Researcher: The chemical problem here is a mixed surface. Greasy strand residues sit beside a polar helix, with acidic and basic side chains close by, so a binder has to bury oil and answer charge at once. The target is an endonuclease/exonuclease/phosphatase domain-containing protein from Archaea, and the binder is a nanobody, numbered straight along its chain.

Target sequence: MKILNWNTHPNNNRTSQALSMFEDLDPDIITLQEVSQEFSQEIELYAKDKSLHVNLTLDWIRRGKPYYLVTILKDIPLETKDLLYRTRRNGLLSKALGWKETLNYSVAELEAQTIINGHLEHHAGPITRRRQLDEMLAQLGDDTNILGVDLNQWFPFEKKSNKRLLRKHNLTDIVRGRTVSNGLCLDGIIVSEDLAQLEYDFEKQFRHGSDHYPLFVEFYD

Starting nanobody: DVQLVESGGGSVQAGGSLRLSCAASGKDLNLLLMGWFRQAPGKEREGVAAGIPFRNSTYYADSVKGRFTVSLDNAENTVYLQMNSLKPEDTALYYCAAGRSASTHRLDPKYLDYWGQGTQVTVSS

The two are predicted to dock like this:
């Protein structure tokens, strides 16, 4: 099983190299955050040519301009859910300050897996982000769970605290090292213990116009 | 937390026209897909037409292309369906539907989050 998780950056202008990377890696699951409208349209054309399922969800809006969560699957999901965070920064305050209004996370249910694409709120405090993570974890399925996420865990105590929370849910973040060019570890590929116990190769890809590294994992049976 | 209210249904003779409207209300109205679905007696619910409010993108079932036009008023969170050259086969209960996501399967009812109660359209021969 091959999984790619990537915050693509709202101003990404290397989209042709990004699509070449998707083709070369051939992931079973792709979770993307901060996808521009233009890049989302290129992804939809790519996916149509490859007979892939695409789910486009509103990630955040800034000054009326939308940015998307994009989930790309080889299999057609049995169900999809797009959920607003109940816990979030005041929308009127965020709009007044010109900040991102993180709106949704997405859940895709396959026959044997649950796929979550998430992006925790950048301009919120650590308590708000923790509650948002709790909301996502309430959506876990009974079988294998796979989360492609930008946790925005800016503080070292957040990363440690999130790791403990994930263990309580029998989940492991398999990502190692820095995920952003500034040296932080904000992004995760979080999987159920049945996947975490397999042999796997984790690899950061070339950034292709993002400040975040594309995160790739291949699991071996 | 989102309510959809349809209006504009009714009875018309074949070849006639009707215009449906659907207003979204409630909390957090950043909807990504809005559209029209229909269910004839004894048949499964099917997609008719949909649009993406943040784009100039519209999608139509093959059976209605060239006759029906979907349009969106983003400021009012409202979707319209202009139905021209109506046929008896268009007789159905018409539902407004909306989602916070847009699947590649734009007109598949399975991927819509919110549904109206429906408005009856009857086309007599």
């Amino acid at each position: 099983m091959k999984i790619l998780n990537w915050n693509t950056h709202p101003n990404n202008n290397r989209t042709s190299q990004a699509l070449s990377m998707f083709e070369d890696l051939d992931p079973d699951i792709i979770t993307l955050q901060e996808v521009s409208q233009e890049f989302s349209q290129e992804i939809e054309l790519y996916a149509k040519d490859k007979s892939l399922h695409v789910n486009l969800t509103l990630d955040w809006i800034r000054r009326g301009k939308p940015y998307y969560l994009v989930t790309i699957l080889k299999d057609i999901p049995l169900e999809t859910k797009d959920l607003l965070y109940r816990t979030r920064r005041n929308g009127l305050l965020s709009k007044a300050l010109g900040w991102k209004e993180t709106l949704n996370y997405s859940v895709a249910e396959l026959e044997a897996q649950t796929i979550i694409n998430g992006h925790l709120e950048h301009h919120a405090g650590p308590i708000t982000r923790r509650r948002q993570l709790d909301e996502m974890l309430a959506q876990l399925g009974d079988d294998t769970n796979i989360l492609g996420v930008d946790l925005n865990q800016w503080f070292p105590f957040e990363k440690k605290s999130n790791k403990r929370l994930l263990r309580k849910h029998n989940l492991t973040d398999i990502v190692r090292g820095r995920t952003v060019s500034n040296g932080l570890c904000l992004d995760g590929i979080i999987v159920s213990e049945d996947l975490a116990q397999l042999e796997y190769d984790f690899e950061k890809q070339f950034r292709h116009g993002s400040d975040h590294y594309p995160l790739f994992v291949e699991f071996y049976d | 937390d989102v309510q959809l209210v349809e209006s504009g249904g009714g009875s018309v003779q074949a070849g006639g026209s009707l215009r449906l409207s659907c207003a979204a209300s409630g909390k957090d109205l950043n909807l990504l897909l809005m559209g029209w679905f229909r269910q004839a007696p004894g048949k499964e619910r099917e997609g008719v037409a949909a649009g993406i409010p943040f784009r100039n993108s519209t999608y139509y079932a093959d059976s209605v292309k060239g006759r029906f036009t979907v349009s969106l008023d983003n400021a009012e969170n409202t979707v319209y369906l202009q139905m021209n050259s109506l046929k008896p086969e268009d007789t159905a209960l018409y539902y407004c539907a909306a989602g916070r996501s847009a699947s590649t399967h734009r007109l598949d009812p399975k991927y819509l989050d919110y549904w109206g109660q429906g408005t009856q359209v009857t086309v007599s021969s």

Modeller: Structures and binding changes alike come from a structure prediction model; nothing is measured at the bench. In the starting model, CDR3 runs along a target strand, with backbone hydrogen bonds from binder Ala102 to target Leu56 and from binder Thr104 to target Val54. Binder Asp28 pairs with target Arg88, and binder Arg106 with target Glu44. This is the first baseline.

Researcher: Take CDR3 first. What does p.Lys110Tyr do?

Modeller: Lys110 only grazes target Pro77 and Leu78. Even so, the swap is predicted to weaken binding greatly, and the baseline stays. The model finds no dependable placement for the variant, so Tyr110 has no contacts to read. The light contacts of the old lysine don't explain so large a loss.

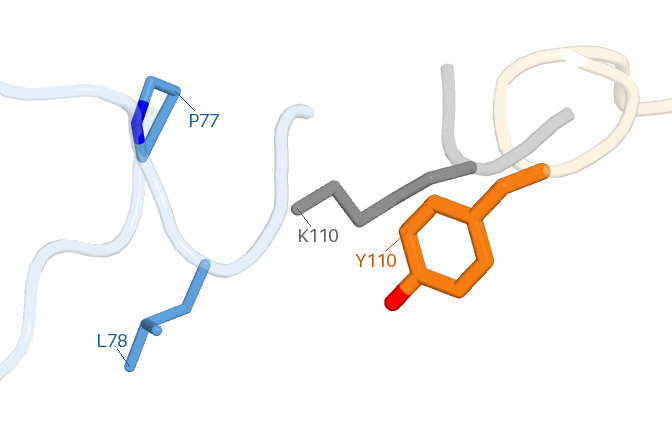
Close-up of p.Lys110Tyr near target Pro77 and Leu78, with the old side chain in gray, the new one in orange and target residues in blue. Only one of the repeated predictions is pictured each time, with dashes for its possible hydrogen bonds; the description keeps to bonds found in a majority of the models.

Researcher: Now CDR2, with p.Arg55Leu?

Modeller: Arg55 lies against the polar helix. It hydrogen-bonds to target Gln37 and Ser40, packs on Gln37 and forms a salt bridge with Glu44. With leucine, the modelled interaction gets much weaker, so the baseline is unchanged. No trustworthy pose emerges. Probably leucine suffers because it can neither hydrogen-bond through its side chain nor answer Glu44's charge.

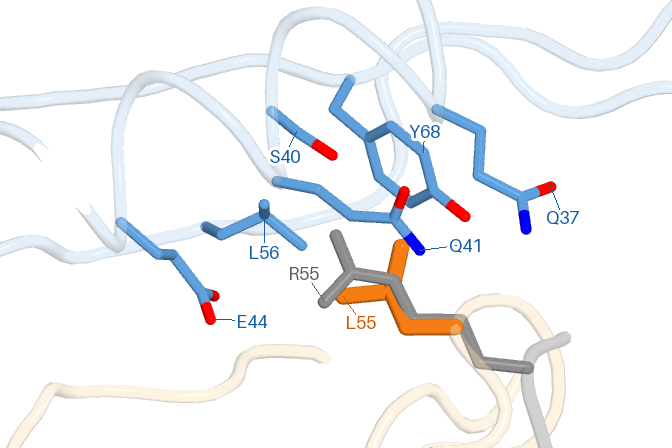
Close-up of p.Arg55Leu beside target Gln37, Ser40, Gln41, Glu44, Leu56 and Tyr68.

Researcher: The next round pairs two swaps, p.Phe54Lys in CDR2 and p.Arg100Ser in CDR3. What do the old residues touch?

Modeller: Phe54 packs on target Leu58, Ile61 and Pro66, and its backbone hydrogen-bonds to Gln37. Arg100 packs on target Leu84. The pair is computed to be highly unfavorable and is not carried forward. Its pose is too uncertain to show new contacts. A charged lysine among greasy neighbors is a likely cause, but the round can't divide the blame between the two swaps.

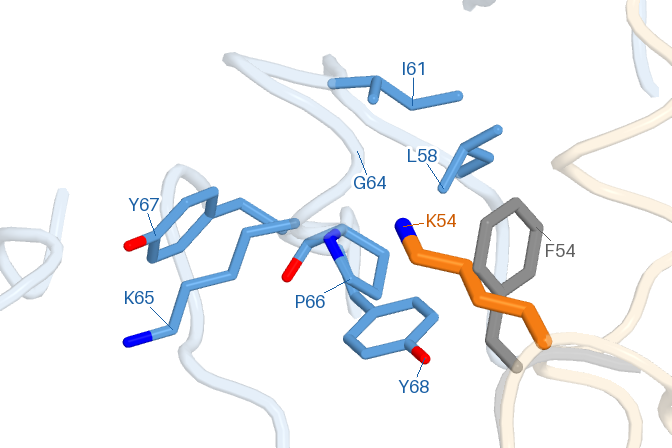
Close-up of p.Phe54Lys, laid onto the earlier design's pose, near target Leu58, Ile61 and Pro66.

Researcher: Back to position 55. Would a small polar residue do, as in p.Arg55Ser?

Modeller: The arginine being replaced is the one that holds Gln37, Ser40 and Glu44 on the target helix. Serine underperforms in silico by a wide margin, and the baseline keeps Arg55. Again the model commits to no arrangement. Serine is polar but short and uncharged, so it probably can't replace arginine's reach or its salt bridge.

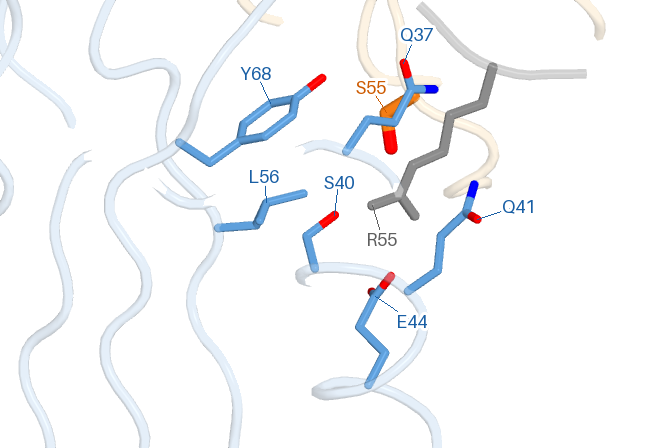
Close-up of p.Arg55Ser beside target Gln37, Ser40, Gln41, Glu44, Leu56 and Tyr68.

Researcher: And p.Arg55Ser together with p.Ser103Thr in CDR3?

Modeller: Arg55 has the helix contacts already described, while Ser103 lightly touches target His53, Val54 and Asn55. Together the swaps are predicted to weaken binding severely, so neither is kept. The interface can't be read with any confidence. Since p.Arg55Ser alone does as badly, it may account for the loss; what Thr103 adds remains unknown.

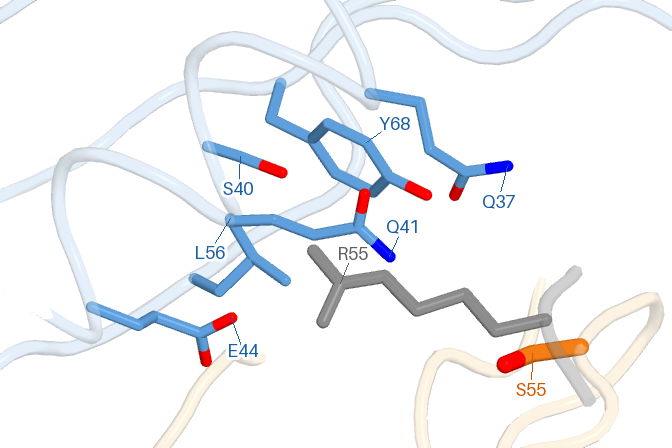
Close-up of p.Arg55Ser from the paired round, laid onto the earlier design's pose, near target Gln37, Ser40 and Glu44.

Researcher: What about p.Gly99Ser, also in CDR3?

Modeller: Gly99 has no steady contact with the target. The modelled interaction holds about level, and the baseline stays as it is. Ser99 makes no steady contact either, although binder His105 gains a hydrogen bond to target His53 and binder Lys110 gains one to the backbone of Pro77. A small residue facing no target partner plausibly matters little.

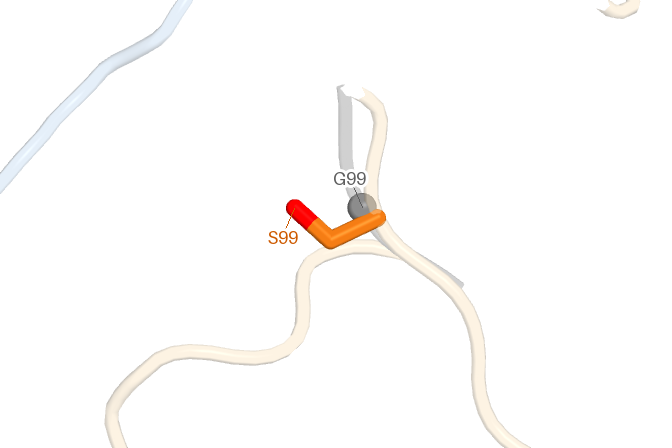
Close-up of p.Gly99Ser, with no target residue close enough to be drawn.

Researcher: Further along CDR3, how does p.Tyr111Asn fare?

Modeller: Tyr111 packs on target Thr80, and its side chain hydrogen-bonds to the backbone of Pro77. Asparagine is computed to be unfavorable, a plain loss rather than a collapse, and Tyr111 stays. Asn111 merely brushes Thr80, and binder Ser101 loses its hydrogen bond to target Asn55. The likely reason is that asparagine lacks the ring's broad surface.

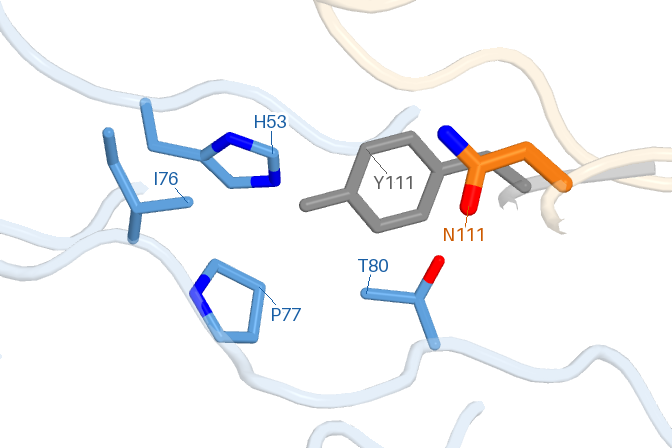
Close-up of p.Tyr111Asn near target His53, Ile76, Pro77 and Thr80.

Researcher: Ala102 sits in the strand-like stretch. What of p.Ala102Asn?

Modeller: Ala102 holds target Leu56 through backbone hydrogen bonding. The asparagine version underperforms heavily in silico, leaving the baseline in place. With no reliable pose, it's unclear whether that backbone pairing survives. A bulkier polar side chain may be hard to fit at this close approach.

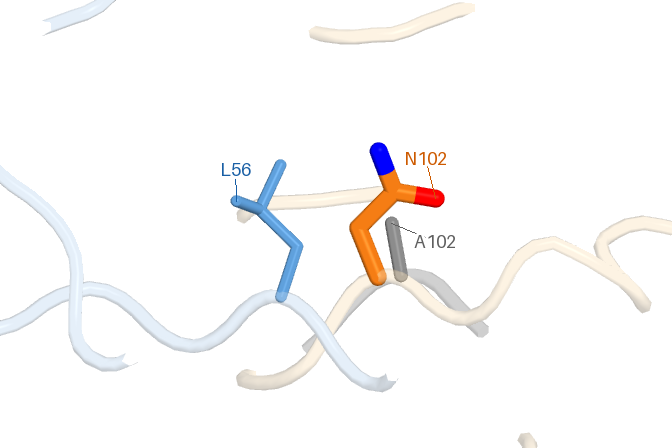
Close-up of p.Ala102Asn, laid onto the earlier design's pose, near target Leu56.

Researcher: Another pair: p.Phe54Leu, with p.Asp113Glu near the end of CDR3?

Modeller: Phe54 fills the greasy patch of target Leu58, Ile61 and Pro66. Asp113 sits close to target Asp82, a like charge. The modelled interaction gets far weaker with both swaps, and neither is adopted. No contacts can be assigned. Leucine is greasy but smaller than phenylalanine, and glutamate keeps the negative charge facing Asp82; either could contribute, and the round doesn't separate them.

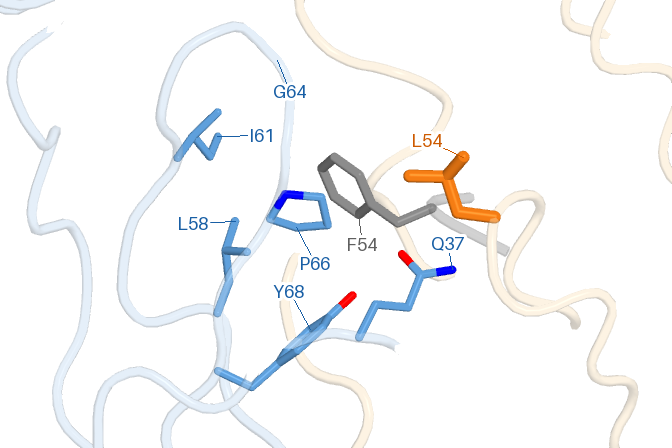
Close-up of p.Phe54Leu near target Gln37, Leu58, Ile61, Gly64, Pro66 and Tyr68.

Researcher: In CDR1, does p.Leu32Tyr suit the site?

Modeller: Leu32 packs on target Leu56, Thr57 and Tyr68. Tyrosine is predicted to weaken binding by a large amount, so Leu32 remains in the baseline. The model can't place the complex dependably. Tyrosine is bulkier and carries a hydroxyl, which may fit poorly where leucine is already packed.

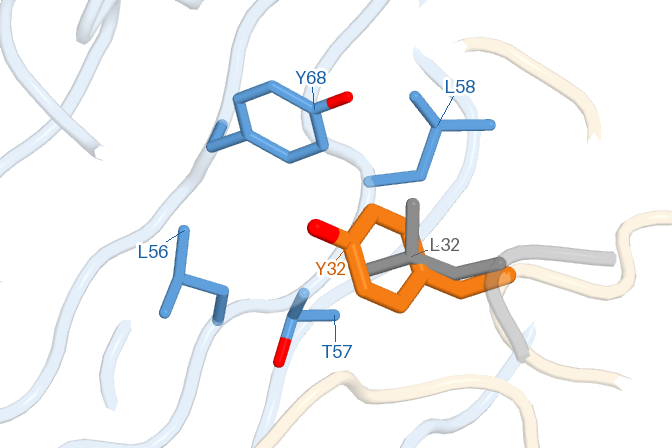
Close-up of p.Leu32Tyr near target Leu56, Thr57, Leu58 and Tyr68.

Researcher: Then consider p.Asp113Lys, which reverses the charge beside target Asp82.

Modeller: The aspartate there has a like charge as its neighbor. Lysine outperforms it in silico, and p.Asp113Lys enters the baseline. Lys113 makes only slight contact with Asp82 in this model, so the gain probably comes from replacing repulsion with attraction rather than from added packing.

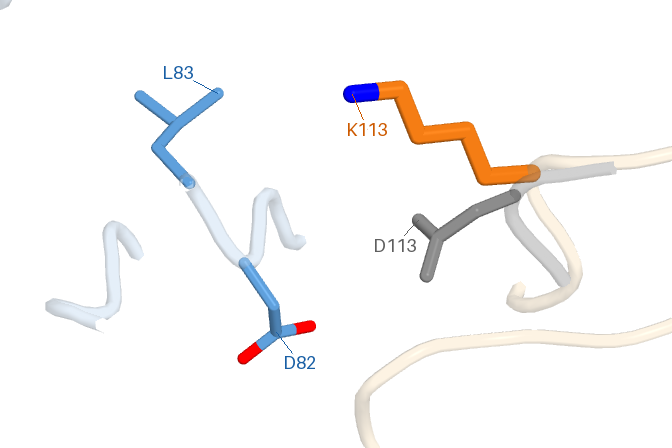
Close-up of p.Asp113Lys near target Asp82 and Leu83.

Researcher: On that new baseline, what happens with p.Arg100Ser and p.Tyr111Leu together?

Modeller: Arg100 now packs on target Asp82 and Leu84. Tyr111 still packs on Thr80 and hydrogen-bonds to the backbone of Pro77. The double swap is computed to be strongly unfavorable, and the baseline keeps both old residues. The resulting pose isn't dependable. Losing arginine's long charged side chain and tyrosine's ring could each hurt, but their shares can't be told apart.

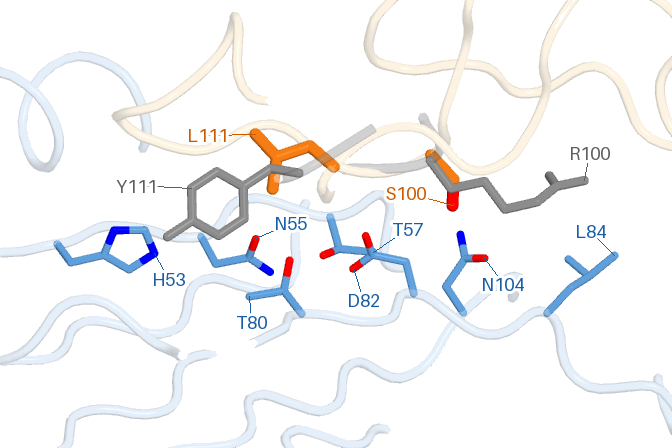
Close-up of p.Arg100Ser and p.Tyr111Leu near target Thr80, Asp82 and Leu84.

Researcher: Next, p.Gly99Ser returns, joined by p.His105Tyr.

Modeller: Gly99 still has no steady target contact, and His105 only skims target His53 and Ile76. This pair is predicted to strengthen binding, and both swaps join the baseline. Tyr105 packs on His53 and Ile76, while Ser99 lightly meets Asp82. Elsewhere, binder Asn30 packs on target Leu103 and binder Ser103 hydrogen-bonds to His53. Tyr105's larger aromatic surface is the likelier source of the gain, since p.Gly99Ser alone changed little, though that was on an earlier baseline.

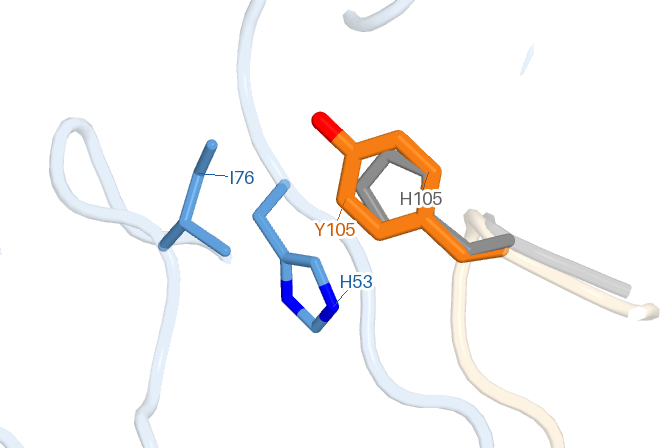
Close-up of p.His105Tyr near target His53 and Ile76.

Researcher: Does position 111 need its hydroxyl? Try p.Tyr111Phe.

Modeller: Tyr111 packs on target Pro77 and Thr80 and hydrogen-bonds to Pro77's backbone. With phenylalanine, predicted binding is essentially unchanged, so the baseline keeps tyrosine. Phe111 loses that hydrogen bond but packs on Ile76 as well as Pro77 and Thr80; binder Asn30 no longer packs on Leu103. The added greasy contact may offset the lost hydrogen bond.

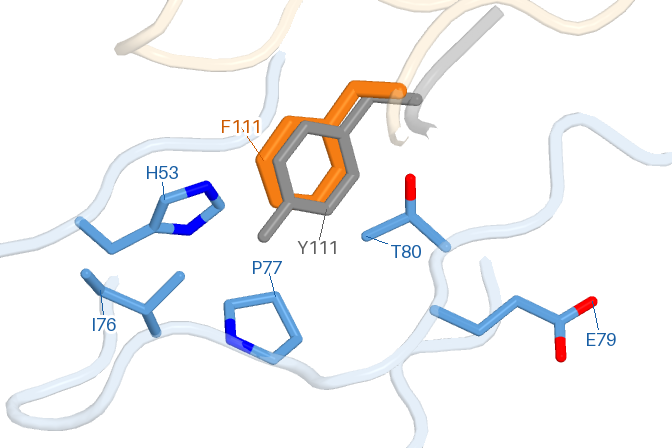
Close-up of p.Tyr111Phe near target His53, Ile76, Pro77, Glu79 and Thr80.

Researcher: Does p.Ala102Asn do any better on this improved baseline?

Modeller: Ala102 still pairs with target Leu56 through its backbone. Asparagine again weakens the modelled interaction drastically, and alanine stays. This time the pose is readable, and the backbone pairing with Leu56 survives. Binder Asn30 shifts its packing from Leu103 to Leu58, Arg55 packs on Gln41, and the backbone of Arg100 hydrogen-bonds to Thr57, but Ser103 loses its hydrogen bond to His53. These mixed changes don't explain so large a drop.

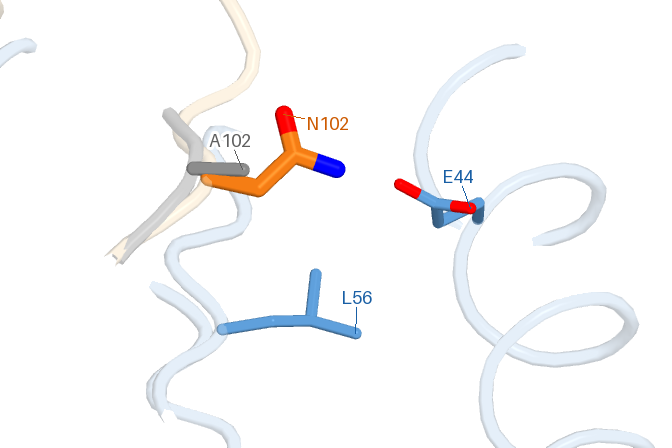
Close-up of p.Ala102Asn near target Glu44 and Leu56.

Researcher: Position 55 once more, now with a large aromatic: p.Arg55Trp?

Modeller: Arg55 still offers its hydrogen bonds to Gln37 and Ser40 and its salt bridge to Glu44. Giving those up for tryptophan is nevertheless computed to be favorable, and the swap is carried forward. Trp55 packs on target Gln37, Ser40, Gln41, Glu44, Leu56 and Tyr68, and hydrogen-bonds to Tyr68. Its broad surface probably makes up for the lost charge in a way that leucine and serine could not.

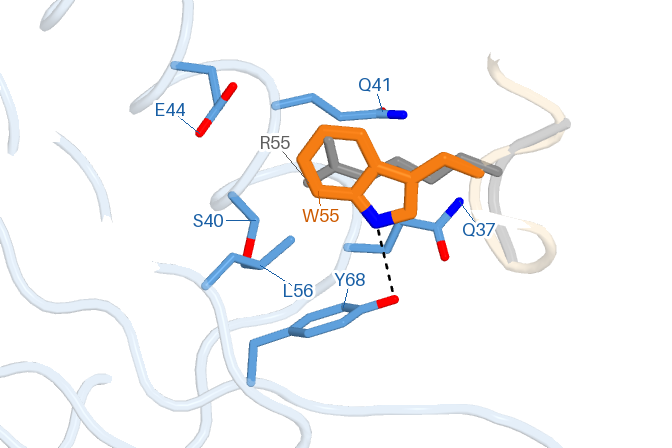
Close-up of p.Arg55Trp near target Gln37, Ser40, Gln41, Glu44, Leu56 and Tyr68.

Researcher: Where does that leave the design?

Modeller: This baseline is the overall best, with p.Arg55Trp, p.Gly99Ser, p.His105Tyr and p.Asp113Lys. It is predicted to bind far better than the start, with a confidently modelled interface in which Lys113 now forms a salt bridge with target Asp82. Whether it truly binds is unknown.

Final nanobody: DVQLVESGGGSVQAGGSLRLSCAASGKDLNLLLMGWFRQAPGKEREGVAAGIPFWNSTYYADSVKGRFTVSLDNAENTVYLQMNSLKPEDTALYYCAASRSASTYRLDPKYLKYWGQGTQVTVSS

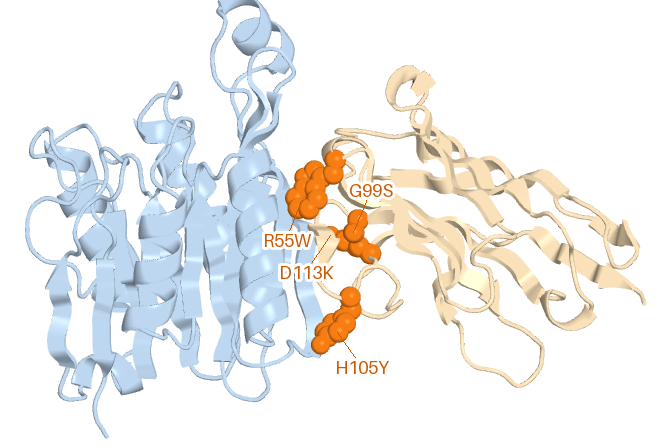
The whole final complex, with the target in pale blue, the binder in pale orange and the side chains that differ from the start as orange spheres.

Researcher: So what does this target want from a binder?

Modeller: The predictions favor a broad aromatic at position 55, spanning the polar helix and neighboring Leu56 and Tyr68. Arginine is workable there, but leucine and serine are poor. They favor a positive charge at 113, facing Asp82. Glutamate there was tried only alongside p.Phe54Leu, so its own cost is unproven.

Position 105 appears to suit tyrosine, against His53 and Ile76, with the small doubt that Ser99 arrived with it. Position 111 wants an aromatic ring near Pro77 and Thr80. Its hydroxyl seems dispensable, asparagine is worse, and leucine was tested only with p.Arg100Ser.

Leu32 is best left as a compact greasy residue, and Ala102 as a small one, since asparagine fails there on two baselines. Keeping Phe54 on its greasy patch and Arg100 near Asp82 and Leu84 looks prudent, although their replacements were always tested in pairs. Lys110 is also better kept than changed to tyrosine, for reasons the contacts don't show. Position 99 tolerates glycine or serine.

The salt bridges from Asp28 to target Arg88 and from Arg106 to target Glu44 persist in the final model. Neither binder residue was varied, so their importance is only inferred. Overall, the predictions favor matching broad rings to the mixed surface and opposite charges to its charged residues, while avoiding like charges and extra bulk where the backbone runs close.